Side-chain swaps in an antibody Fv designed against an anti-sigma factor antagonist

The site on this anti-sigma factor antagonist from Ectothiorhodospiraceae posed a mixed chemical problem. Its largely helical surface placed leucines, isoleucines and phenylalanines beside small polar residues and a cluster of arginines, so a binder had to cover a greasy patch while accommodating hydrogen-bonding groups and positive charge. All structures and binding outcomes were computed, not measured.

Target: MPLTTSYSDEDGELIIRISGQFDFGLHRDFRDAYRNATGVRRFVVDLADTEYMDSSALGMLLLLREHAESHSSQVELRNVSGELERILRIANFHQLFPMRN

Starting Fv: VH: QVQLVQSGAEVRKPGASVKVSCKASGDNFILLVISWVRQAPGQGLEWMGSIDALFGRAAYAQKFQGRVTITADESTSTAYMELSSLRSEDTAIYYCARGTVLRLYFDSWGKGTLVTVSS VL: DIQMTQSPSTLSASIGDRVTITCRASEGIDGVLAWYQQKPGKAPKLLIYKASSLESGAPSRFSGSGSGTDFTLTISSLQPDDFATYYCQQALELPYTFGGGTKLEIK

A model of the two together, with the target as the first chain:
């Protein structure tokens, strides 16, 4: 399953887990993961099992950030490592999103 | 100030291929997303595909999948679009346009390359 | 694919008029919409992004509005330089798609 979601009542977190390819093929599934969610304090994009990204994945993250801001929610990236962390830093995403483990 | 300089007009016969270049200057090429958009005479705008140097990946509109190849050369700050198996319906102006990984709207455009396909 | 329907296809107007051009998406696009101006023989030029944000250097008489599926471009007082063809474009998901265009002509 390339994209799964879970909600943590304790933390008020909606966790979106991406496995394998985070690319334009996930546009609809990624948007559907968050667009109708209510009562979310923080959106988490978990990249622990993400093997690959493209520039549409960066665009999807920016759209999630805009969604969260309009709903008084936060967004963070989790478990970013290796080549993906390097790429995200080149694009200055570490300044737009908290990056935590 | 990003400037997009495209290669010159081309004439081809049906069945041939054409390769159009788009040189970007004045910005960090690795953060650019270069798109190709065509406009047939008297017609509207049609997105063909895009590429970025950051990931080195291209995406294509399904209509052109299998006939179009989009590439980028970071060392020369140049993107290329090659369209194969040309038909007369491929006669159009081919634009390159740019956004960035932070903003994918087409905020700068090349002047266009006229490709004419005739027997 | 998200289809963009633009109306009218041709609009005649006089200098000084308030002009409105509309664009409808086949599904909600979350305001991820651009407007472009194209003059004959020239490349398109970005006017509006995110449905309502004016691009740097674009005249303040241009404004965009709308949400969901219905969007408008407004020119508050038409100037001679504004006679052109206008295109909307969704940038929410690939493939990016454009409206069919609205040609704004002098009356």
């Amino acid at each position: 399953m390339p994209l799964t979601t879970s909600y943590s009542d304790e933390d008020g977190e909606l966790i979106i887990r991406i496995s394998g390819q985070f690319d334009f093929g996930l546009h609809r599934d990624f948007r559907d993961a968050y667009r109708n969610a209510t009562g979310v304090r923080r959106f988490v994009v978990d990249l622990a099992d993400t093997e690959y990204m493209d520039s549409s994945a960066l665009g999807m993250l920016l759209l999630l950030r805009e969604h969260a801001e309009s709903h008084s929610s936060q967004v963070e990236l989790r478990n970013v490592s290796g080549e993906l962390e390097r790429i995200l830093r080149i694009a200055n995403f570490h300044q737009l999103f908290p990056m935590r483990n | 100030q990003v400037q997009l300089v495209q290669s010159g007009a081309e004439v081809r016969k049906p069945g041939a291929s054409v390769k159009v270049s788009c040189k970007a200057s004045g910005d960090n090429f690795i953060l650019l997303v270069i798109s190709w958009v065509r406009q047939a005479p008297g017609q509207g705008l049609e997105w063909m595909g895009s590429i970025d140097a950051l990931f080195g990946r291209a995406a294509y509109a399904q209509k052109f999948q299998g006939r179009v190849t989009i590439t980028a050369d970071e060392s020369t700050s140049t993107a290329y679009m090659e369209l194969s198996s040309l038909r007369s319906e491929d006669t159009a102006i081919y634009y390159c346009a740019r956004g960035t990984v932070l903003r994918l709207y087409f905020d700068s455009w090349g002047k266009g390359t006229l490709v004419t396909v005739s027997s | 694919d998200i289809q963009m329907t633009q109306s009218p296809s041709t609009l005649s107007a006089s200098i000084g008029d308030r002009v409105t051009i509309t664009c409808r998406a086949s599904e909600g696009i979350d305001g991820v919409l651009a407007w472009y101006q194209q003059k004959p023989g020239k490349a398109p030029k970005l006017l509006i992004y995110k449905a309502s944000s004016l691009e740097s250097g674009a005249p303040s008489r241009f404004s965009g509005s709308g949400s969901g599926t219905d969007f408008t471009l407004t020119i508050s007082s038409l100037q001679p330089d504004d006679f052109a063809t206008y295109y909307c474009q969704q940038a929410l998901e690939l493939p990016y798609t454009f409206g069919g265009g609205t040609k704004l002509e002098i009356k």

The prefixes H: and L: mark the binder's heavy and light chains, and unprefixed residues belong to the target. Numbering is sequential along each chain and follows no antibody scheme. Each round made one swap in the incumbent, the best design up to that point.

Round 1 tested H:Asp52Phe in CDR-H2, where the aspartate lay against Ser55 and hydrogen-bonded to it. In this variant, predicted recognition of the target was far poorer than in the incumbent. No reliable bound arrangement emerged. Phenylalanine cannot accept the hydrogen bond, and its ring may have been too bulky for the space.

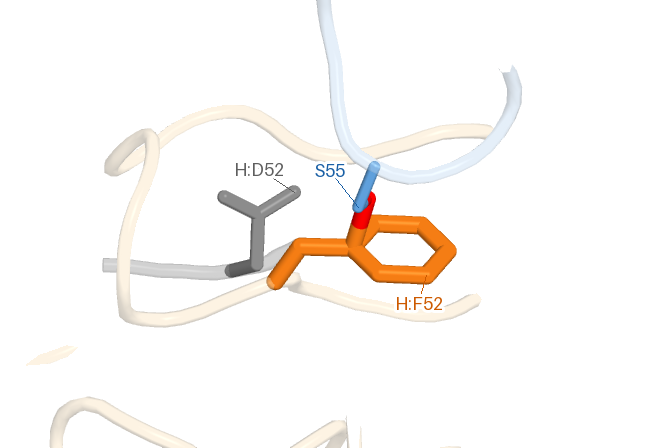
H:Asp52Phe beside Ser55, with the old side chain in gray, the new one in orange and the target in blue. The close-ups each come from a single predicted structure, whose polar contacts are dashed; the text counts only contacts that most of the models share.

Round 2 introduced H:Phe55Ile in the same loop, replacing a ring that rested on Met53, Asp54, Ser55, Leu58 and Ile87. The binder bearing it was predicted to stick far worse than the incumbent and could not be placed with confidence. Isoleucine is hydrophobic too, but its short, branched shape probably could not cover the same surface.

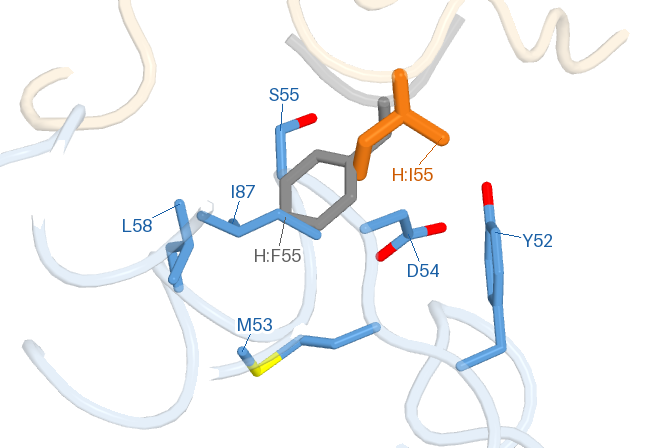
H:Phe55Ile with Met53, Asp54, Ser55, Leu58 and Ile87.

Round 3 replaced that broadly contacting ring with an amide, through H:Phe55Asn. When evaluated, the swap badly hurt predicted binding, and the docking was again uncertain. A small polar group was presumably a poor substitute against Met53, Leu58 and Ile87.

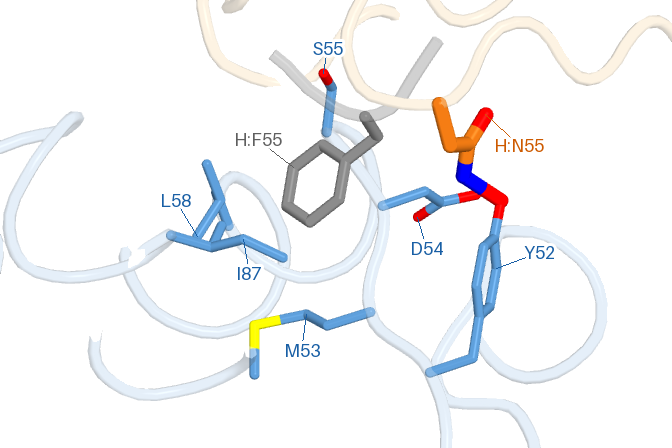
H:Phe55Asn with Met53, Asp54, Ser55, Leu58 and Ile87.

Round 4 moved to CDR-L1 with L:Asp30Gly, at a residue that formed a salt bridge with Arg31. The swap was expected to leave the binder holding the target far less tightly. No trustworthy complex was obtained. Glycine removed a negative charge facing the arginine cluster and may also have loosened the loop.

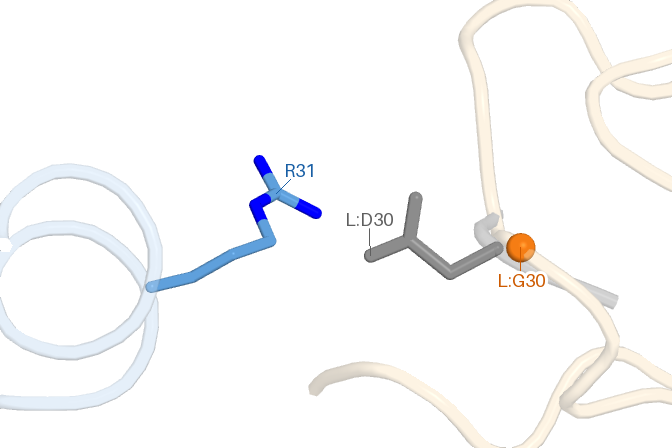
L:Asp30Gly beside Arg31.

Round 5 made H:Leu54Met in CDR-H2, where leucine nestled against Ile87 and Ile90. Modelled recognition by this variant was much poorer than by the incumbent, and its position on the target was unresolved. So conservative a change suggested that shape mattered, with flexible, unbranched methionine perhaps fitting less snugly.

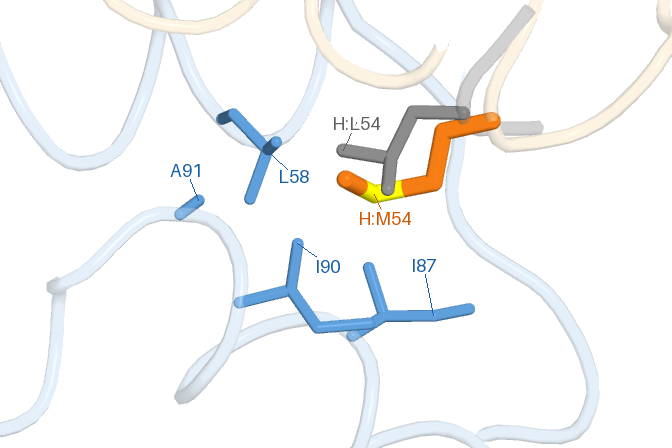
H:Leu54Met with Leu58, Ile87, Ile90 and Ala91.

Round 6 tested H:Arg103Ser in CDR-H3, where the arginine had no consistent contact with the target. The resulting binder was predicted to stick better than the incumbent and took its place. Serine only grazed Leu62, but neighbouring H:Leu104 now met Leu63, while H:Ala59 lost touch with Phe24. The benefit was probably indirect, as removing a long, charged side chain may have let the loop settle onto the hydrophobic surface.

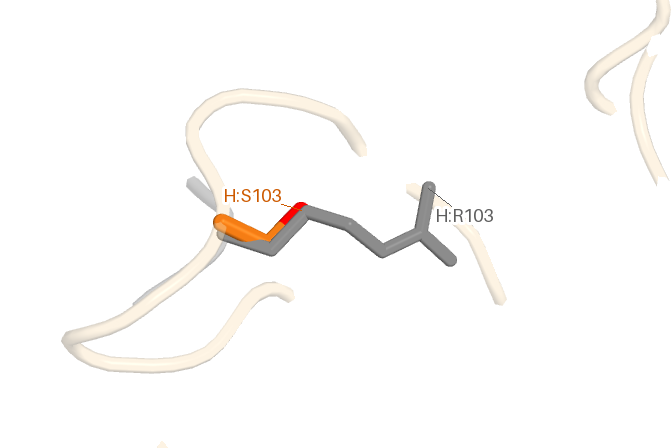
H:Arg103Ser, with no target residue near enough to be drawn.

Round 7 applied H:Phe55Thr to the new incumbent, removing the ring that spanned Met53 to Ser55, Leu58 and Ile87. Evaluation showed a large loss in computed binding, with no dependable placement. Like isoleucine and asparagine, threonine probably offered too little surface to replace the aromatic ring.

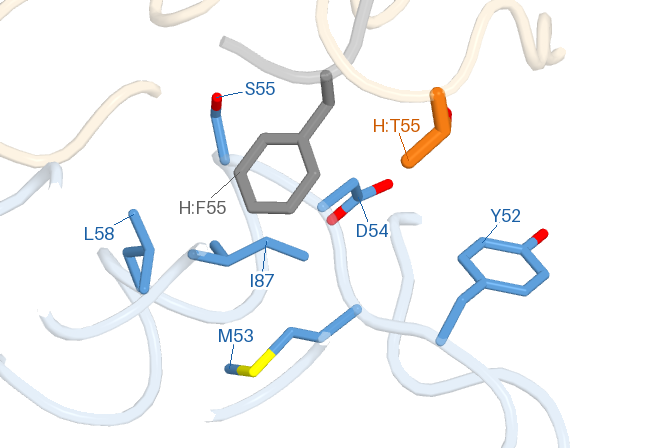
H:Phe55Thr with Met53, Asp54, Ser55, Leu58 and Ile87.

Round 8 introduced L:Gly28Arg in CDR-L1, where the glycine made a backbone hydrogen bond to Arg31. This was predicted to leave the binder gripping more tightly, and the variant became the incumbent. The new arginine lay along Arg35 and made a backbone hydrogen bond with it. The salt bridge to Arg31 passed from L:Asp30 to L:Glu93, and H:Ala59 regained Phe24. Added packing and the rearranged charge pairs apparently outweighed the repulsion between the neighbouring arginines.

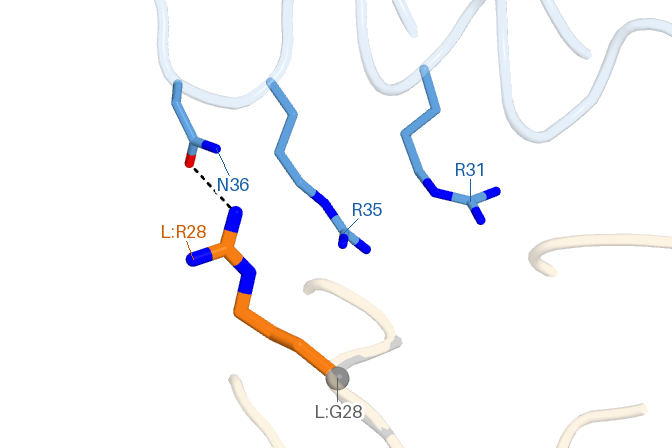
L:Gly28Arg with Arg31, Arg35 and Asn36.

Round 9 made H:Phe55Thr again, now alongside L:Arg28, with the ring still seated on the patch around Leu58 and Ile87. Predicted recognition was far poorer than in the incumbent, and no credible complex formed. The light-chain change evidently did not compensate for losing the ring.

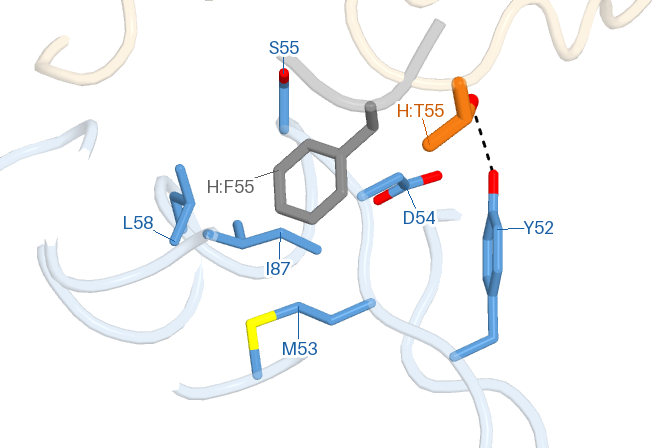
H:Phe55Thr with Met53, Asp54, Ser55, Leu58 and Ile87.

Round 10 tested L:Glu93Asp in CDR-L3. The glutamate lay against His27 and Arg28 and formed salt bridges with Arg28 and Arg31. The binder bearing aspartate was modelled as sticking far worse than the incumbent. The salt bridges survived, but the packing against His27 and Arg28 did not. Elsewhere, L:Lys50 reached Glu66 and H:Ala59 left Phe24. Charge alone therefore seemed insufficient, and the shorter side chain probably lacked the reach to lie along the helix.

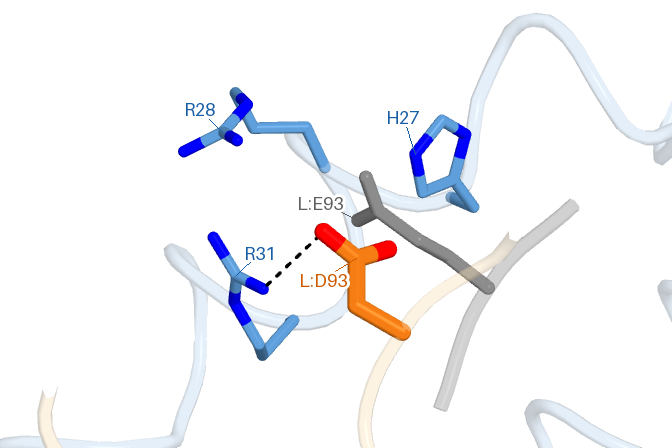
L:Glu93Asp with His27, Arg28 and Arg31.

Round 11 made H:Val101Ala in CDR-H3, where valine touched Leu58 and Ala91. On evaluation, the swap greatly hurt predicted binding. Alanine kept Leu58 but lost Ala91, which H:Leu31 picked up, and H:Leu102 met Leu62. L:Glu93 gained a hydrogen bond to His27 but lost its salt bridge to Arg31, and L:Arg28 lost its backbone bond to Arg35. Trimming the valine probably left a hydrophobic gap that these shifts could not make good.

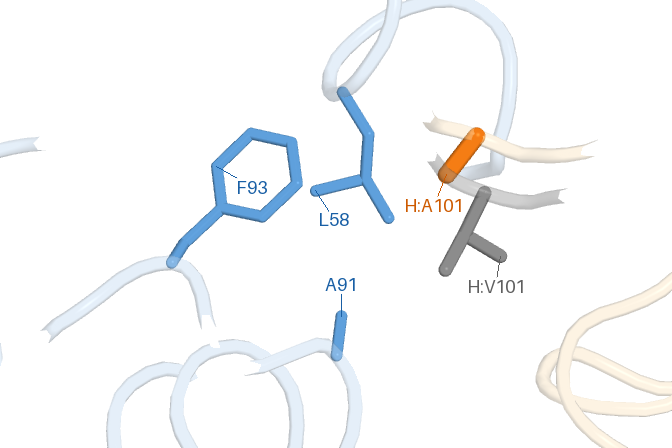
H:Val101Ala with Leu58, Ala91 and Phe93.

Round 12 introduced H:Leu31Trp in CDR-H1, replacing a leucine that leaned on Ile90. The swap was expected to leave the binder attached far less tightly. Tryptophan kept Ile90 and also reached Ala91 and Asn92, so the contacts did not explain the loss. The large indole may have been awkward to accommodate.

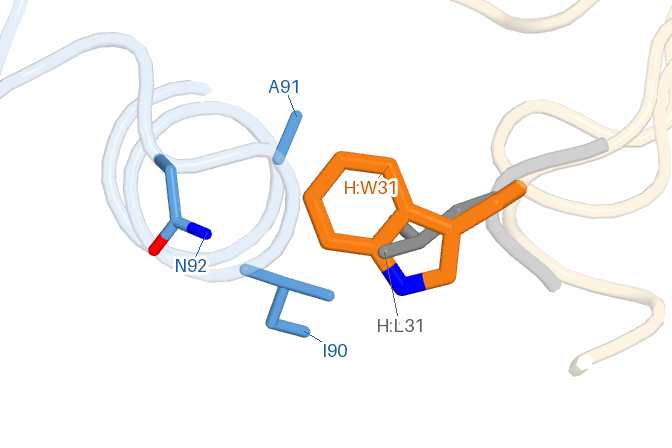
H:Leu31Trp with Ile90, Ala91 and Asn92.

Round 13 tested H:Gly99Arg at the base of CDR-H3, where glycine made no lasting contact with the target. In this variant, predicted recognition was greatly improved over the incumbent, which it replaced. The arginine only brushed Ser55 and Ser56, but H:Asp52 gained a hydrogen bond to the backbone of Ser55. Such light contact hardly accounted for so large a gain, and the arginine may instead have helped to position H:Asp52 or steady the loop.

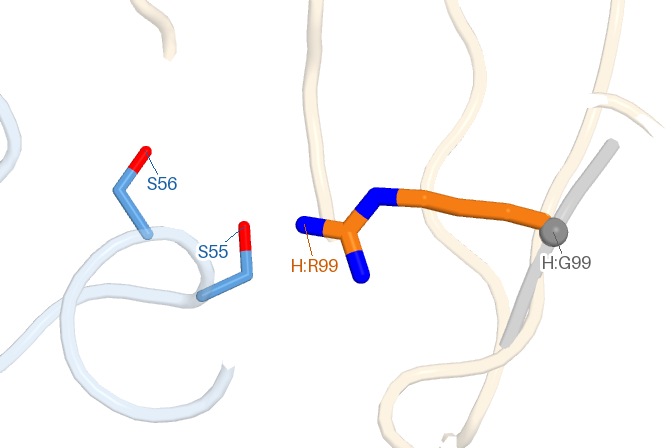
H:Gly99Arg with Ser55 and Ser56.

Round 14 made L:Glu93Tyr, exchanging the glutamate that rested on His27 and Arg28 and paired with Arg28 and Arg31. This binder was predicted to stick about as well as the incumbent, which was retained. Tyrosine lay against His27, Arg28 and Arg31. Salt bridges formed from L:Asp30 to Arg31 and from L:Lys50 to Glu66, and H:Leu31 touched Ala91. However, L:Arg28 lost its hold on Arg35, and H:Asp52 lost its bond to the Ser55 backbone. These changes seemingly balanced. Together with the aspartate result, this suggested that reach and packing mattered more here than charge.

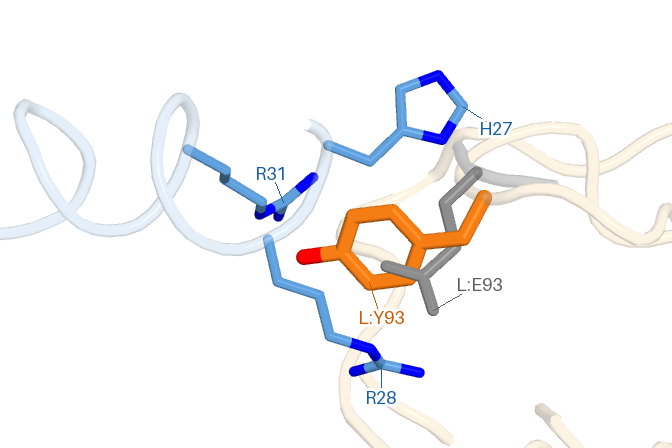
L:Glu93Tyr with His27, Arg28 and Arg31.

Round 15 tested L:Leu92Tyr in CDR-L3, where leucine sat against Arg31. When evaluated, the swap hurt computed binding. Tyrosine kept Arg31, reached Leu63 and made a backbone hydrogen bond with His27. Yet L:Glu93 lost its packing on Arg28 and its salt bridge to Arg31, and H:Asp52 lost its bond to the Ser55 backbone. The larger ring probably won its contacts at the expense of more useful ones.

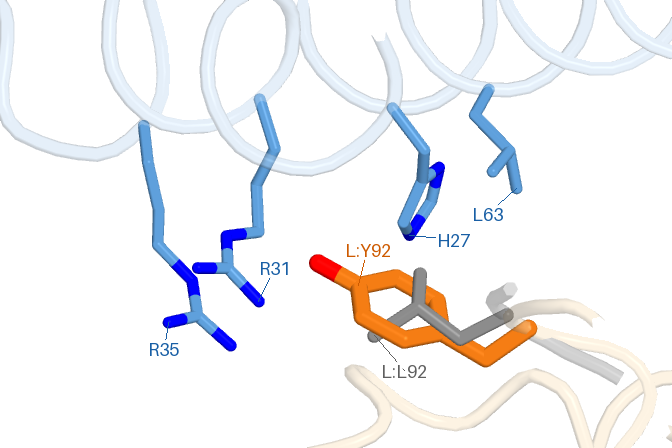
L:Leu92Tyr with His27, Arg31, Arg35 and Leu63.

Round 16 introduced H:Arg99Gln, replacing the arginine that skimmed Ser55 and Ser56. The swap was predicted to leave the binder holding on less tightly than the incumbent. Glutamine made no consistent target contact, the bond from H:Asp52 to the Ser55 backbone disappeared, and L:Leu94 drew away from His27. Since neither glycine nor glutamine supported that bond, arginine's length or charge was probably what helped.

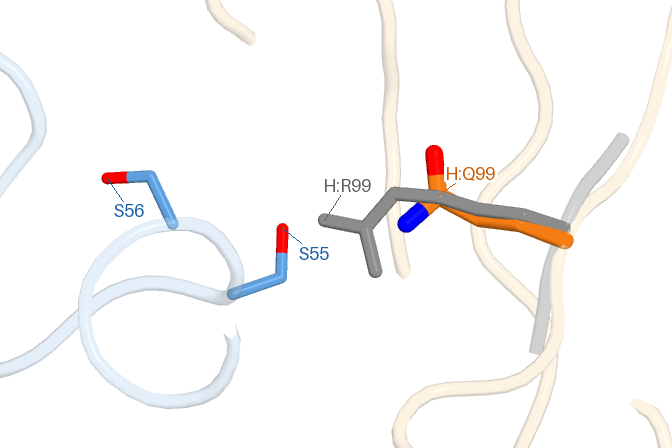
H:Arg99Gln with Ser55 and Ser56.

Round 17 made H:Leu104Lys in CDR-H3, where leucine covered Gly59 and Leu63. Modelled recognition was poorer in this variant than in the incumbent. Lysine kept Leu63 but lost Gly59, while H:Leu31 gained Ala91. A flexible, charged side chain probably suited this nonpolar stretch of helix less well than leucine.

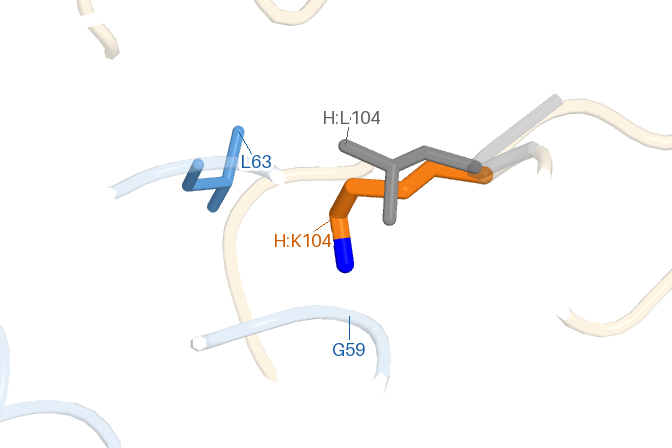
H:Leu104Lys with Gly59 and Leu63.

The best design overall carried H:Arg103Ser, L:Gly28Arg and H:Gly99Arg. It was predicted to bind far better than the starting Fv, with a confidently modelled interface. In that complex, L:Arg28 also hydrogen-bonded to Asn36, L:Asp30 paired with Arg35, and L:Val32 touched Leu63.

Final Fv: VH: QVQLVQSGAEVRKPGASVKVSCKASGDNFILLVISWVRQAPGQGLEWMGSIDALFGRAAYAQKFQGRVTITADESTSTAYMELSSLRSEDTAIYYCARRTVLSLYFDSWGKGTLVTVSS VL: DIQMTQSPSTLSASIGDRVTITCRASERIDGVLAWYQQKPGKAPKLLIYKASSLESGAPSRFSGSGSGTDFTLTISSLQPDDFATYYCQQALELPYTFGGGTKLEIK

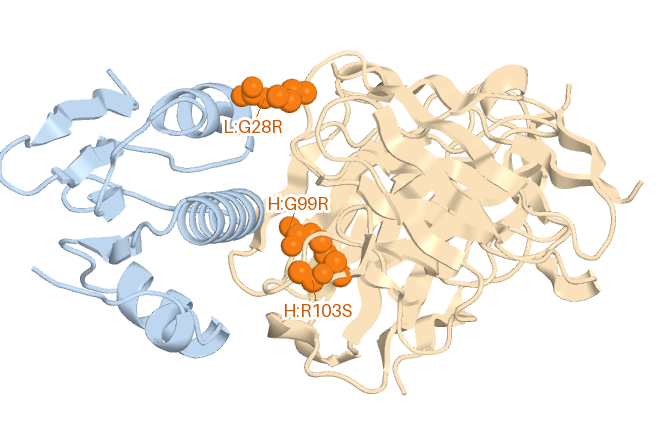
The whole final complex, with the target in pale blue, the binder in pale orange and the side chains that differ from the start as orange spheres.

Against the target's hydrophobic patch, the predictions favored closely fitted nonpolar side chains on the heavy chain. These were the aromatic ring of H:Phe55 over Met53, Leu58 and Ile87, H:Leu54 and H:Leu31 at Ile90, H:Val101 at Leu58, and H:Leu104 on Gly59 and Leu63. At Ser55 they favored the small hydrogen-bond acceptor H:Asp52, apparently supported by H:Arg99, and within CDR-H3 they preferred serine to arginine at H:103. Facing His27 and the arginine cluster, they favored acidic L:Asp30, arginine at L:28 to lie along Arg35, leucine at L:92, and a side chain with enough reach at L:93, whether glutamate or tyrosine. They disfavored shrinking H:Phe55, H:Val101 or L:Glu93, trading the fitted leucines for methionine or lysine, and placing large rings at H:31, H:52 or L:92, even where a ring touched more of the target.